# Minibinder mutations against the pyocin activator protein PrtN

The binder covers a patch of strands and loops on PrtN from Alteromonadales, where exposed hydrophobic side chains lie beside charged ones. It has 90 residues and meets this surface with helices 1 and 4.

Target sequence: MSNRIKNQVSTTLQSLKEEFNETLFVRLDRISERYLGMKTATAKRRAGECALPFPVSRLNDSQKSPYVVQLTVLADYIDNRFRADYDEWKKAQYAN

Starting binder: SESEERELVEDILLTLMNIMAELAEDQGDEELAEQIREDFQPLMEEVEEEEMSIDDALDALQNIDFSDFSDDDAEFLRNLAKMLIEQADS

Modelled complex:
């Protein structure tokens, strides 16, 4: 069923492409709550401080331009975060 | 392959359309946002149906008019379009 299909297209990138209608770059404010767990104002402040867990860009130096993130970068972040959390969960199982 | 290049061009069109419409919405101009979606629709259909060459689609992207946006937004959109087009050319 869906698990086998998800494994065939198991890249997080394909899931993000489905969510964002094949968009290659998305604005930071579209992903901050769902994928970073922070409000858009907080995400924008952290972007300006270079304090987000991945790079973002305004593509110019204007403080009024939106930040964008490449979908591949977001996908890699999600995969690395999940992989790290899985490894910690797995260690806790064996430590018992 | 030409099929993979065509999909990339479709993704580029969608990326630019979505961000332009979002910027229009942020400035409260819902009519501009809808006009943007309507303007991109026939271009995306021509690319999807293989009625427009990849080169012609990229030329259309290079000639998009951003004059309805502020100077800052227009500069951002031009830089975005340039970067997206370079991905298709590389």
């Amino acid at each position: 069923m869906s698990n086998r299909i998800k494994n065939q297209v198991s890249t997080t990138l394909q899931s993000l492409k489905e969510e964002f209608n094949e968009t290659l770059f998305v604005r930071l404010d579209r992903i901050s709550e769902r994928y970073l767990g922070m409000k858009t104002a907080t995400a924008k402040r952290r972007a300006g401080e270079c304090a987000l867990p991945f790079p973002v860009s305004r593509l110019n130096d204007s403080q009024k331009s939106p930040y964008v993130v490449q979908l591949t970068v977001l996908a890699d972040y999600i995969d690395n975060r999940f992989r790290a959390d899985y490894d910690e969960w797995k260690k806790a199982q064996y430590a018992n | 392959s030409e099929s993979e290049e065509r999909e990339l061009v479709e993704d580029i069109l969608l990326t630019l359309m979505n961000i332009m419409a979002e910027l229009a919405e942020d400035q409260g101009d819902e009519e501009l946002a809808e006009q943007i979606r309507e303007d991109f629709q026939p271009l995306m259909e021509e690319v999807e149906e293989e009625e427009m060459s990849i080169d012609d689609a990229l030329d259309a992207l290079q000639n998009i008019d951003f004059s309805d946006f502020s100077d800052d937004d227009a500069e951002f959109l031009r830089n975005l379009a340039k970067m997206l087009i370079e991905q298709a050319d590389s």

All structures and outcomes here are computed predictions, and no binding has been measured. Each variant is built on and compared with the incumbent, the best design so far. Residues belong to the binder unless labelled as the target's.

## D26→Y, D72→W, N79→P

D26 forms a salt bridge with target R27, D72 hydrogen-bonds to target S62, and N79 to the backbone of target L59. The predicted binding call is weakened relative to the incumbent. No reliable pose emerges. Proline may disrupt helix 4, but any of the mutations could be responsible.

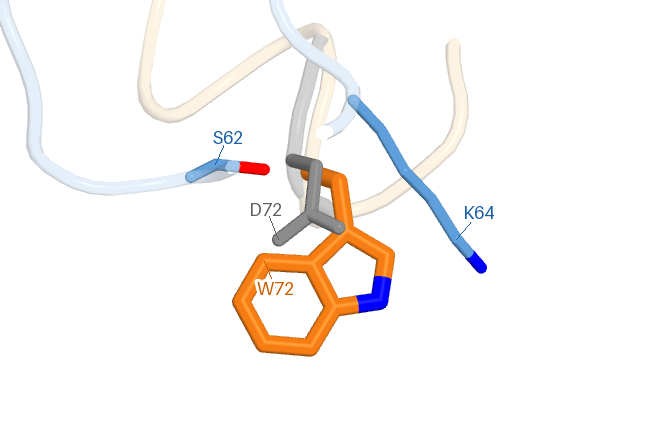
D72→W near target S62 and K64, overlaid on the incumbent's pose, with the old side chain gray, the new one orange and target residues blue. These views use one predicted model apiece and draw its polar contacts as dashes; some don't hold up in repeat predictions, and the text doesn't count them.

## L23→Q, N79→Y, M83→V

L23 rests on target P66, N79 bonds to target L59's backbone, and M83 packs against target F25 and L59. Introduce these mutations and predicted binding declines. The placement becomes uncertain, perhaps through lost hydrophobic contact.

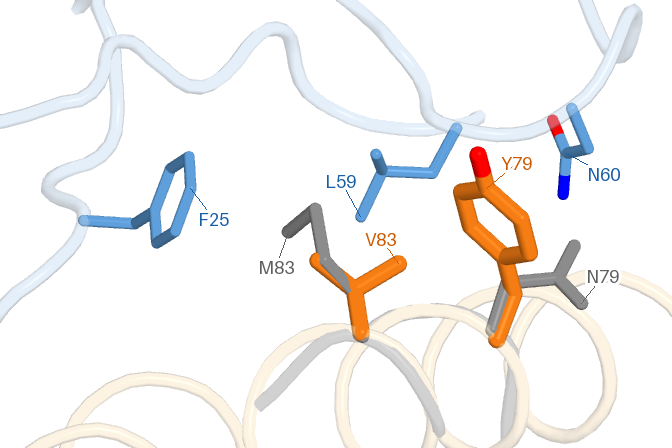
N79→Y and M83→V near target F25, L59 and N60, overlaid on the incumbent's pose.

## L14→Q, E22→V

L14 touches target E22, while the binder's own E22 forms salt bridges with target R27 and R30. Under this pair, the modelled interface becomes weaker. The pose is unresolved; valine's inability to pair with arginine is a plausible cause.

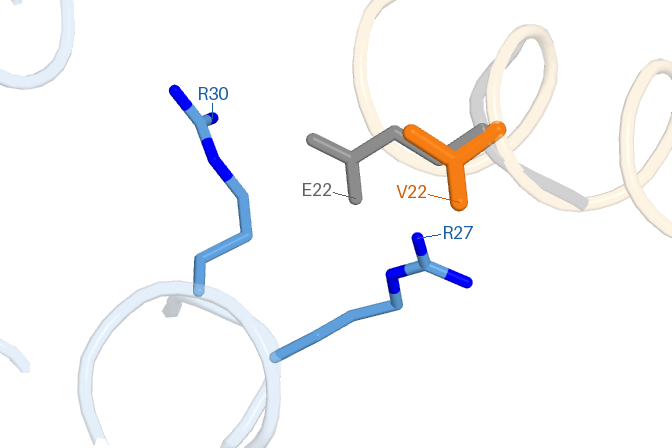
E22→V near target R27 and R30, overlaid on the incumbent's pose.

## D11→H, L80→V

D11 lies against target L24 and the like-charged target E22, and L80 packs on target L59. This variant is predicted to bind more loosely than the incumbent. It has no dependable pose. Valine may fall short of target L59, though neither mutation is isolated.

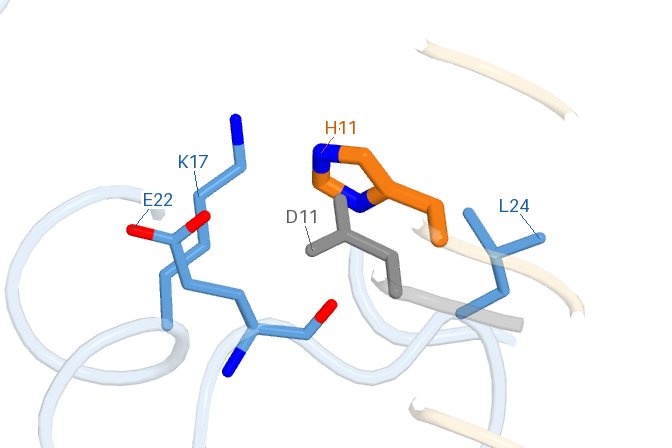
D11→H near target K17, E22 and L24.

## L23→Y

L23 sits against target P66. The call is for weaker predicted binding than the incumbent's. The model cannot place the binder confidently; tyrosine's bulk or its hydroxyl may suit this spot poorly.

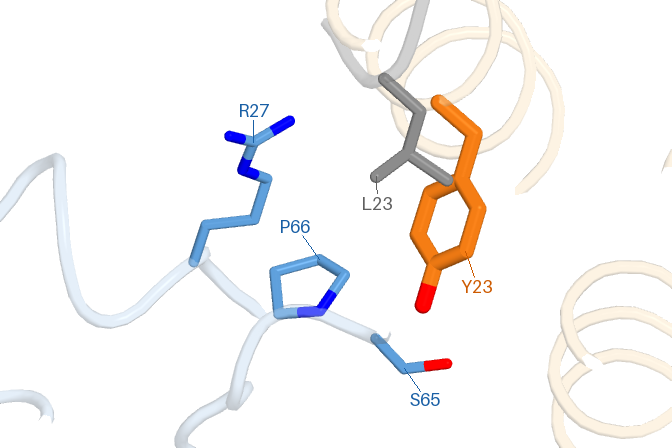
L23→Y near target R27, S65 and P66.

## E22→Y

E22 pairs with target R27 and R30. Introducing tyrosine brings a decline in predicted binding. No firm pose remains, suggesting that a neutral ring cannot replace the carboxylate beside these arginines.

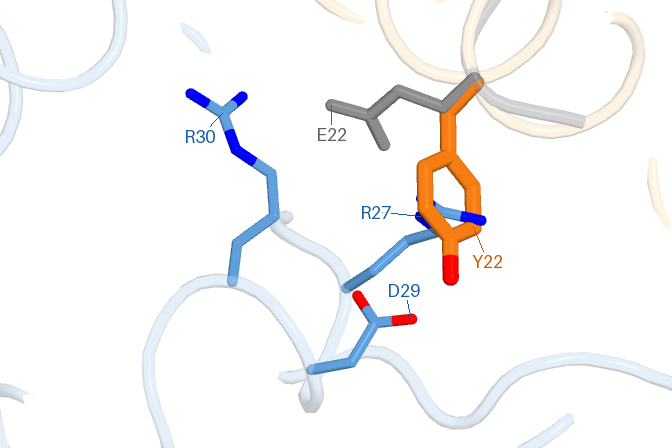
E22→Y near target R27, D29 and R30, overlaid on the incumbent's pose.

## T15→V, E22→Y, L84→M

T15 touches target T23 and F25 and hydrogen-bonds to target L24's backbone. E22 bridges the target arginines, and L84 contacts target L24 and F25. With these mutations, the computed interface weakens. The pose is again uncertain. E22→Y does this alone, so little is learned about the others.

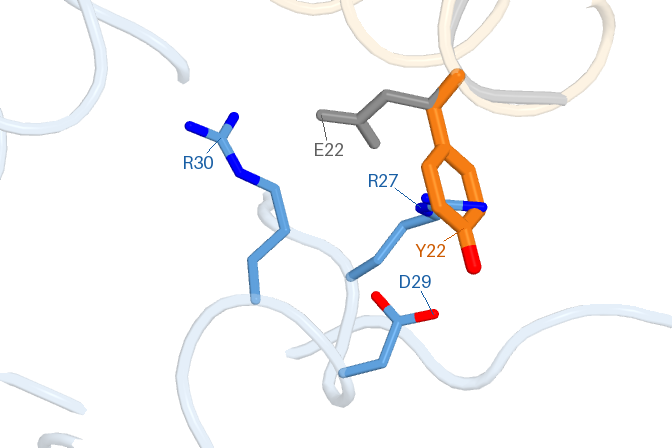
E22→Y near target R27, D29 and R30, overlaid on the incumbent's pose.

## D26→L, Q87→N

D26 pairs with target R27, while Q87 only grazes target L24, F25 and Q70. The result is a looser predicted binder than the incumbent. Its placement is unreliable, possibly because leucine gives up the salt bridge.

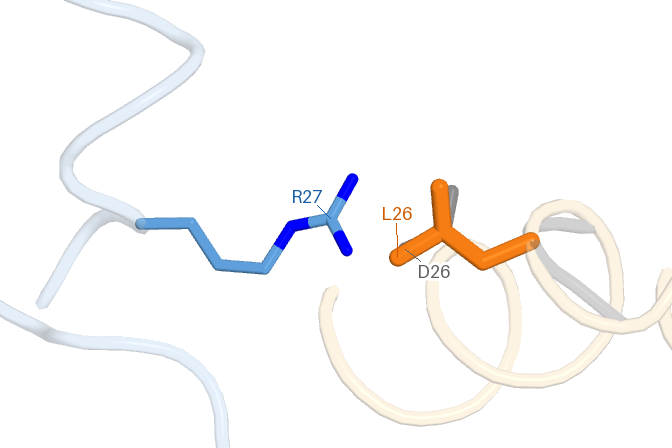
D26→L near target R27, overlaid on the incumbent's pose.

## L80→R

L80 packs against target L59. Binding is predicted to weaken relative to the incumbent. No convincing pose is found, probably because a charge is costly on this hydrophobic surface.

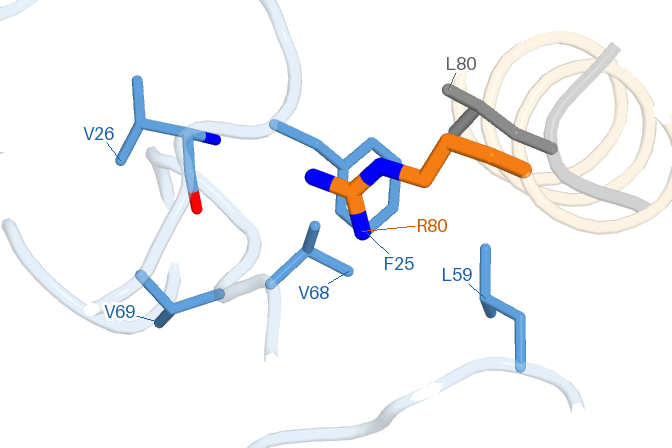
L80→R near target F25, V26, L59, V68 and V69, overlaid on the incumbent's pose.

## D11→E

D11 touches target E22 and L24. Introduce glutamate and predicted binding improves, making this the incumbent. E11 stays against target L24 and near target E22's like charge, but adds a salt bridge with target K17. The extra methylene probably supplies the reach.

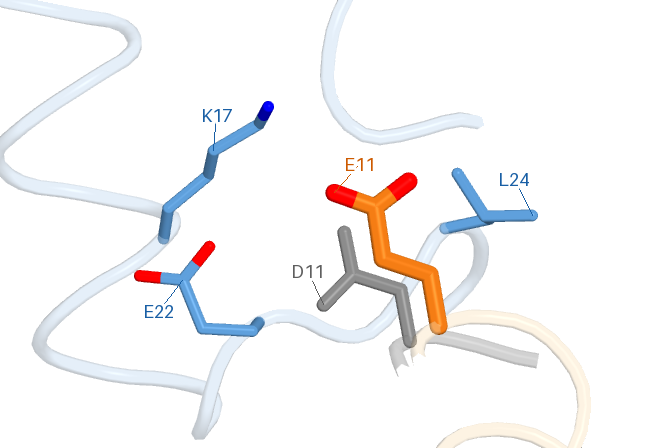
D11→E near target K17, E22 and L24.

## L14→R

In the incumbent, L14 only brushes target N21, E22 and T23. Under L14→R, the modelled interface becomes stronger, and the mutation is kept. R14 packs on target E22. Its positive charge may suit the acidic surroundings, although no salt bridge appears.

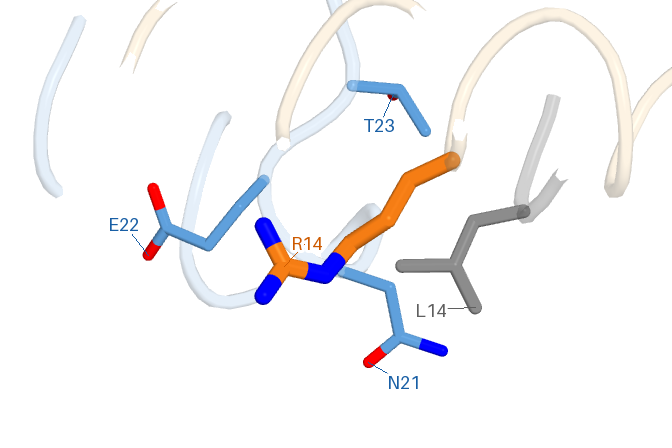
L14→R near target N21, E22 and T23.

## E22→L, L23→A

E22 engages target R27 and R30, and L23 covers target P66. This variant is a far looser predicted binder than the incumbent. It lacks a trustworthy pose, plausibly from losing the salt bridges and neighbouring packing together.

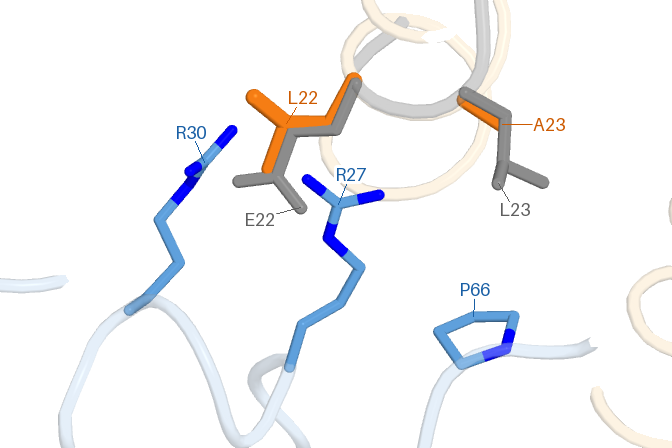
E22→L and L23→A near target R27, R30 and P66, overlaid on the incumbent's pose.

## N18→V, M83→L

N18 now scarcely touches target T23, while M83 contacts target F25 and L59. The predicted binding call is improved, and both mutations carry forward. V18 packs on target T23; L83 keeps target F25 but leaves target L59. D26 also no longer sits near the like-charged target D29. Better nonpolar fit may explain the gain, but credit cannot be divided.

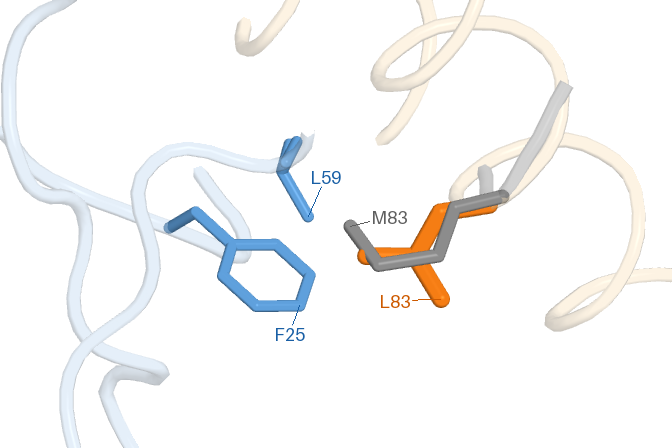
M83→L near target F25 and L59.

## S3→A

S3, early in helix 1, has no steady target contact. Introduce alanine and predicted binding stays about the same, so the incumbent stands. A3 is likewise off the interface.

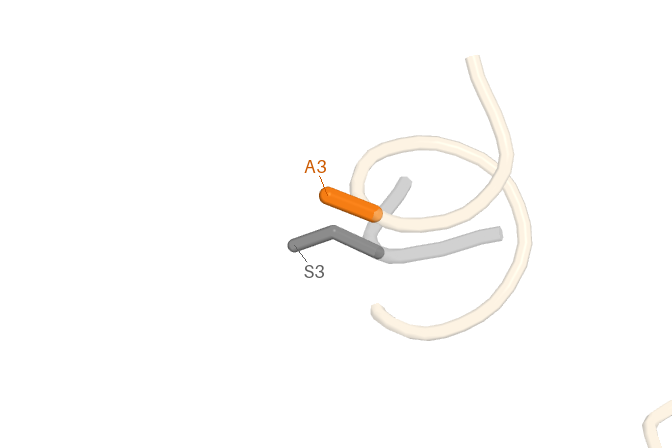
S3→A, with no target residue close enough to draw.

## L84→F

L84 packs on target L24 and F25. Under L84→F, the computed interface becomes far weaker. F84 touches the same residues, while D72 loses a backbone hydrogen bond with target N60. The larger ring may displace helix 4, but the contacts hardly explain so large a drop.

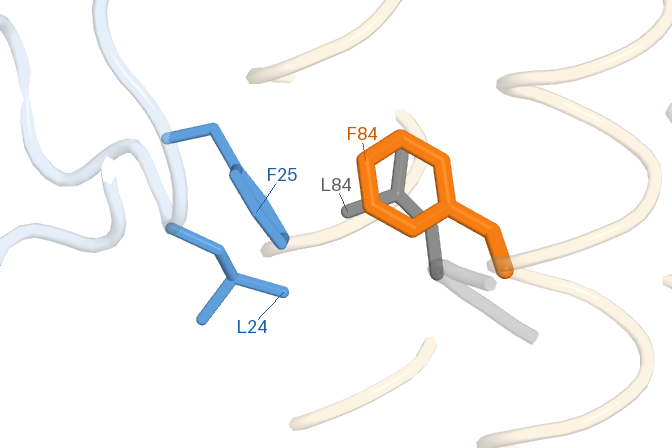
L84→F near target L24 and F25.

## D26→N

D26 forms a salt bridge with target R27. The amide variant is expected to bind more loosely than the incumbent. N26 only skims that arginine, and packing is lost between E22 and target R30 and between N79 and target L59. Since the size is nearly unchanged, the missing charge is the likely cause.

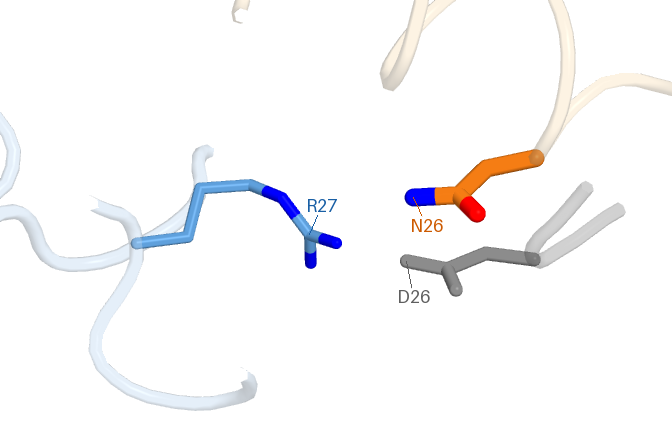
D26→N near target R27.

## L23→F, F76→D, D89→Q

L23 touches target P66, F76 spreads over target R58, L59, S65, P66 and V68, and D89 has no steady contact. Predicted binding is improved relative to the incumbent, and all three are kept.

F23 packs on target P66. D76 touches target L59 and S65 and hydrogen-bonds to the serine, while Q89 stays off the interface. Q87 gains packing on target F25, R14's backbone partner switches from target N21 to target E22, and D72 loses its bonds to target N60 and S62. No mutation is isolated, but the contrast with L23→Y hints that the hydroxyl was the obstacle there, or that a ring at 23 needs a smaller residue at 76.

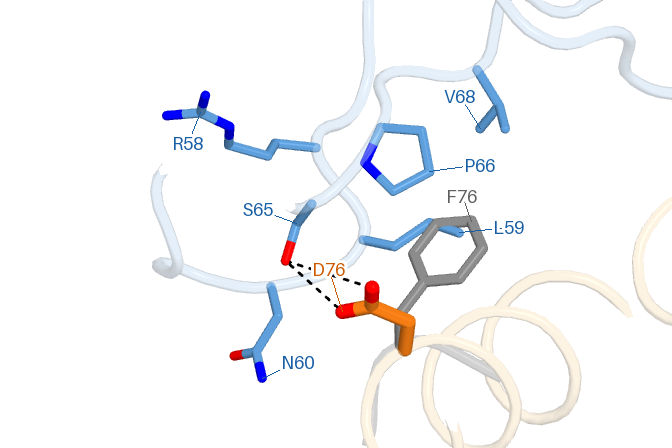
F76→D near target R58, L59, N60, S65, P66 and V68.

## D26→E, D68→G, D76→Y

D26 pairs with target R27, loop residue D68 has no steady contact, and D76 touches target L59 and bonds to target S65. Introduce these mutations and predicted binding declines, leaving the incumbent in place.

E26 keeps the salt bridge, and G68 makes no lasting contact. Y76 packs on target L59, N60, S65 and P66 and bonds to the proline's backbone. D72 regains its bond with target N60 and L84 its packing on target L24, but E22 loses packing on the target arginines and Q87 on target F25. Those losses may outweigh the gains, or glycine may loosen the loop.

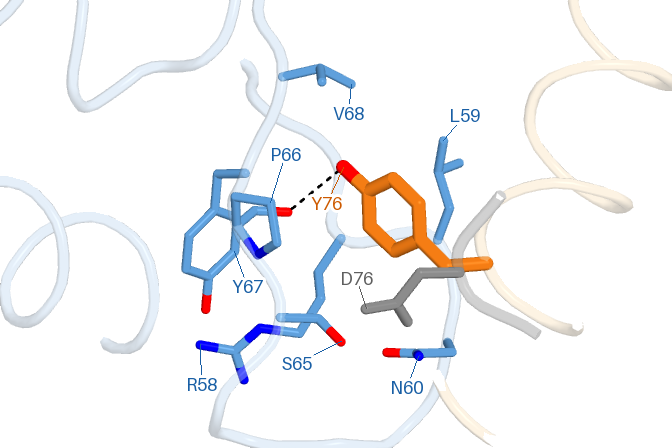
D76→Y near target R58, L59, N60, S65, P66, Y67 and V68.

## The final design

The best design carries D11→E, L14→R, N18→V, L23→F, F76→D, M83→L and D89→Q. Its modelled interface is confident, and its predicted binding is far better than the start's.

Final binder: SESEERELVEEILRTLMVIMAEFAEDQGDEELAEQIREDFQPLMEEVEEEEMSIDDALDALQNIDFSDFSDDDAEDLRNLAKLLIEQAQS

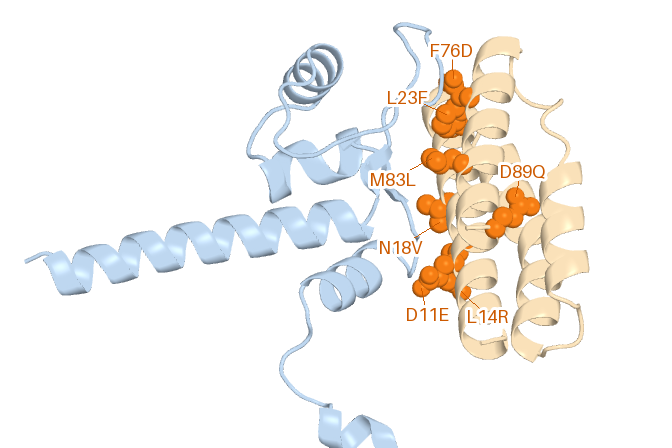
The final complex, with the target pale blue, the binder pale orange and side chains that differ from the start as orange spheres.

## What PrtN wants from a binder

On helix 1, the predictions favor acids at 22 and 26 facing target R27 and R30, glutamate at 11 reaching target K17, and arginine at 14 against target E22. T15 supplies a hydrogen bond to target L24's backbone, with L8 and I12 packing on that leucine.

On helix 4, they favor leucines at 80, 83 and 84 over target L59 and F25, with N79 bonding to target L59's backbone. V18 on target T23, F23 on target P66 and D76 at target S65 are supported only as parts of combinations.

The predictions argue against neutralizing 22 or 26, arginine at 80, phenylalanine at 84, and tyrosine alone at 23. Broader contact at one position, as with Y76, need not improve the modelled interface as a whole.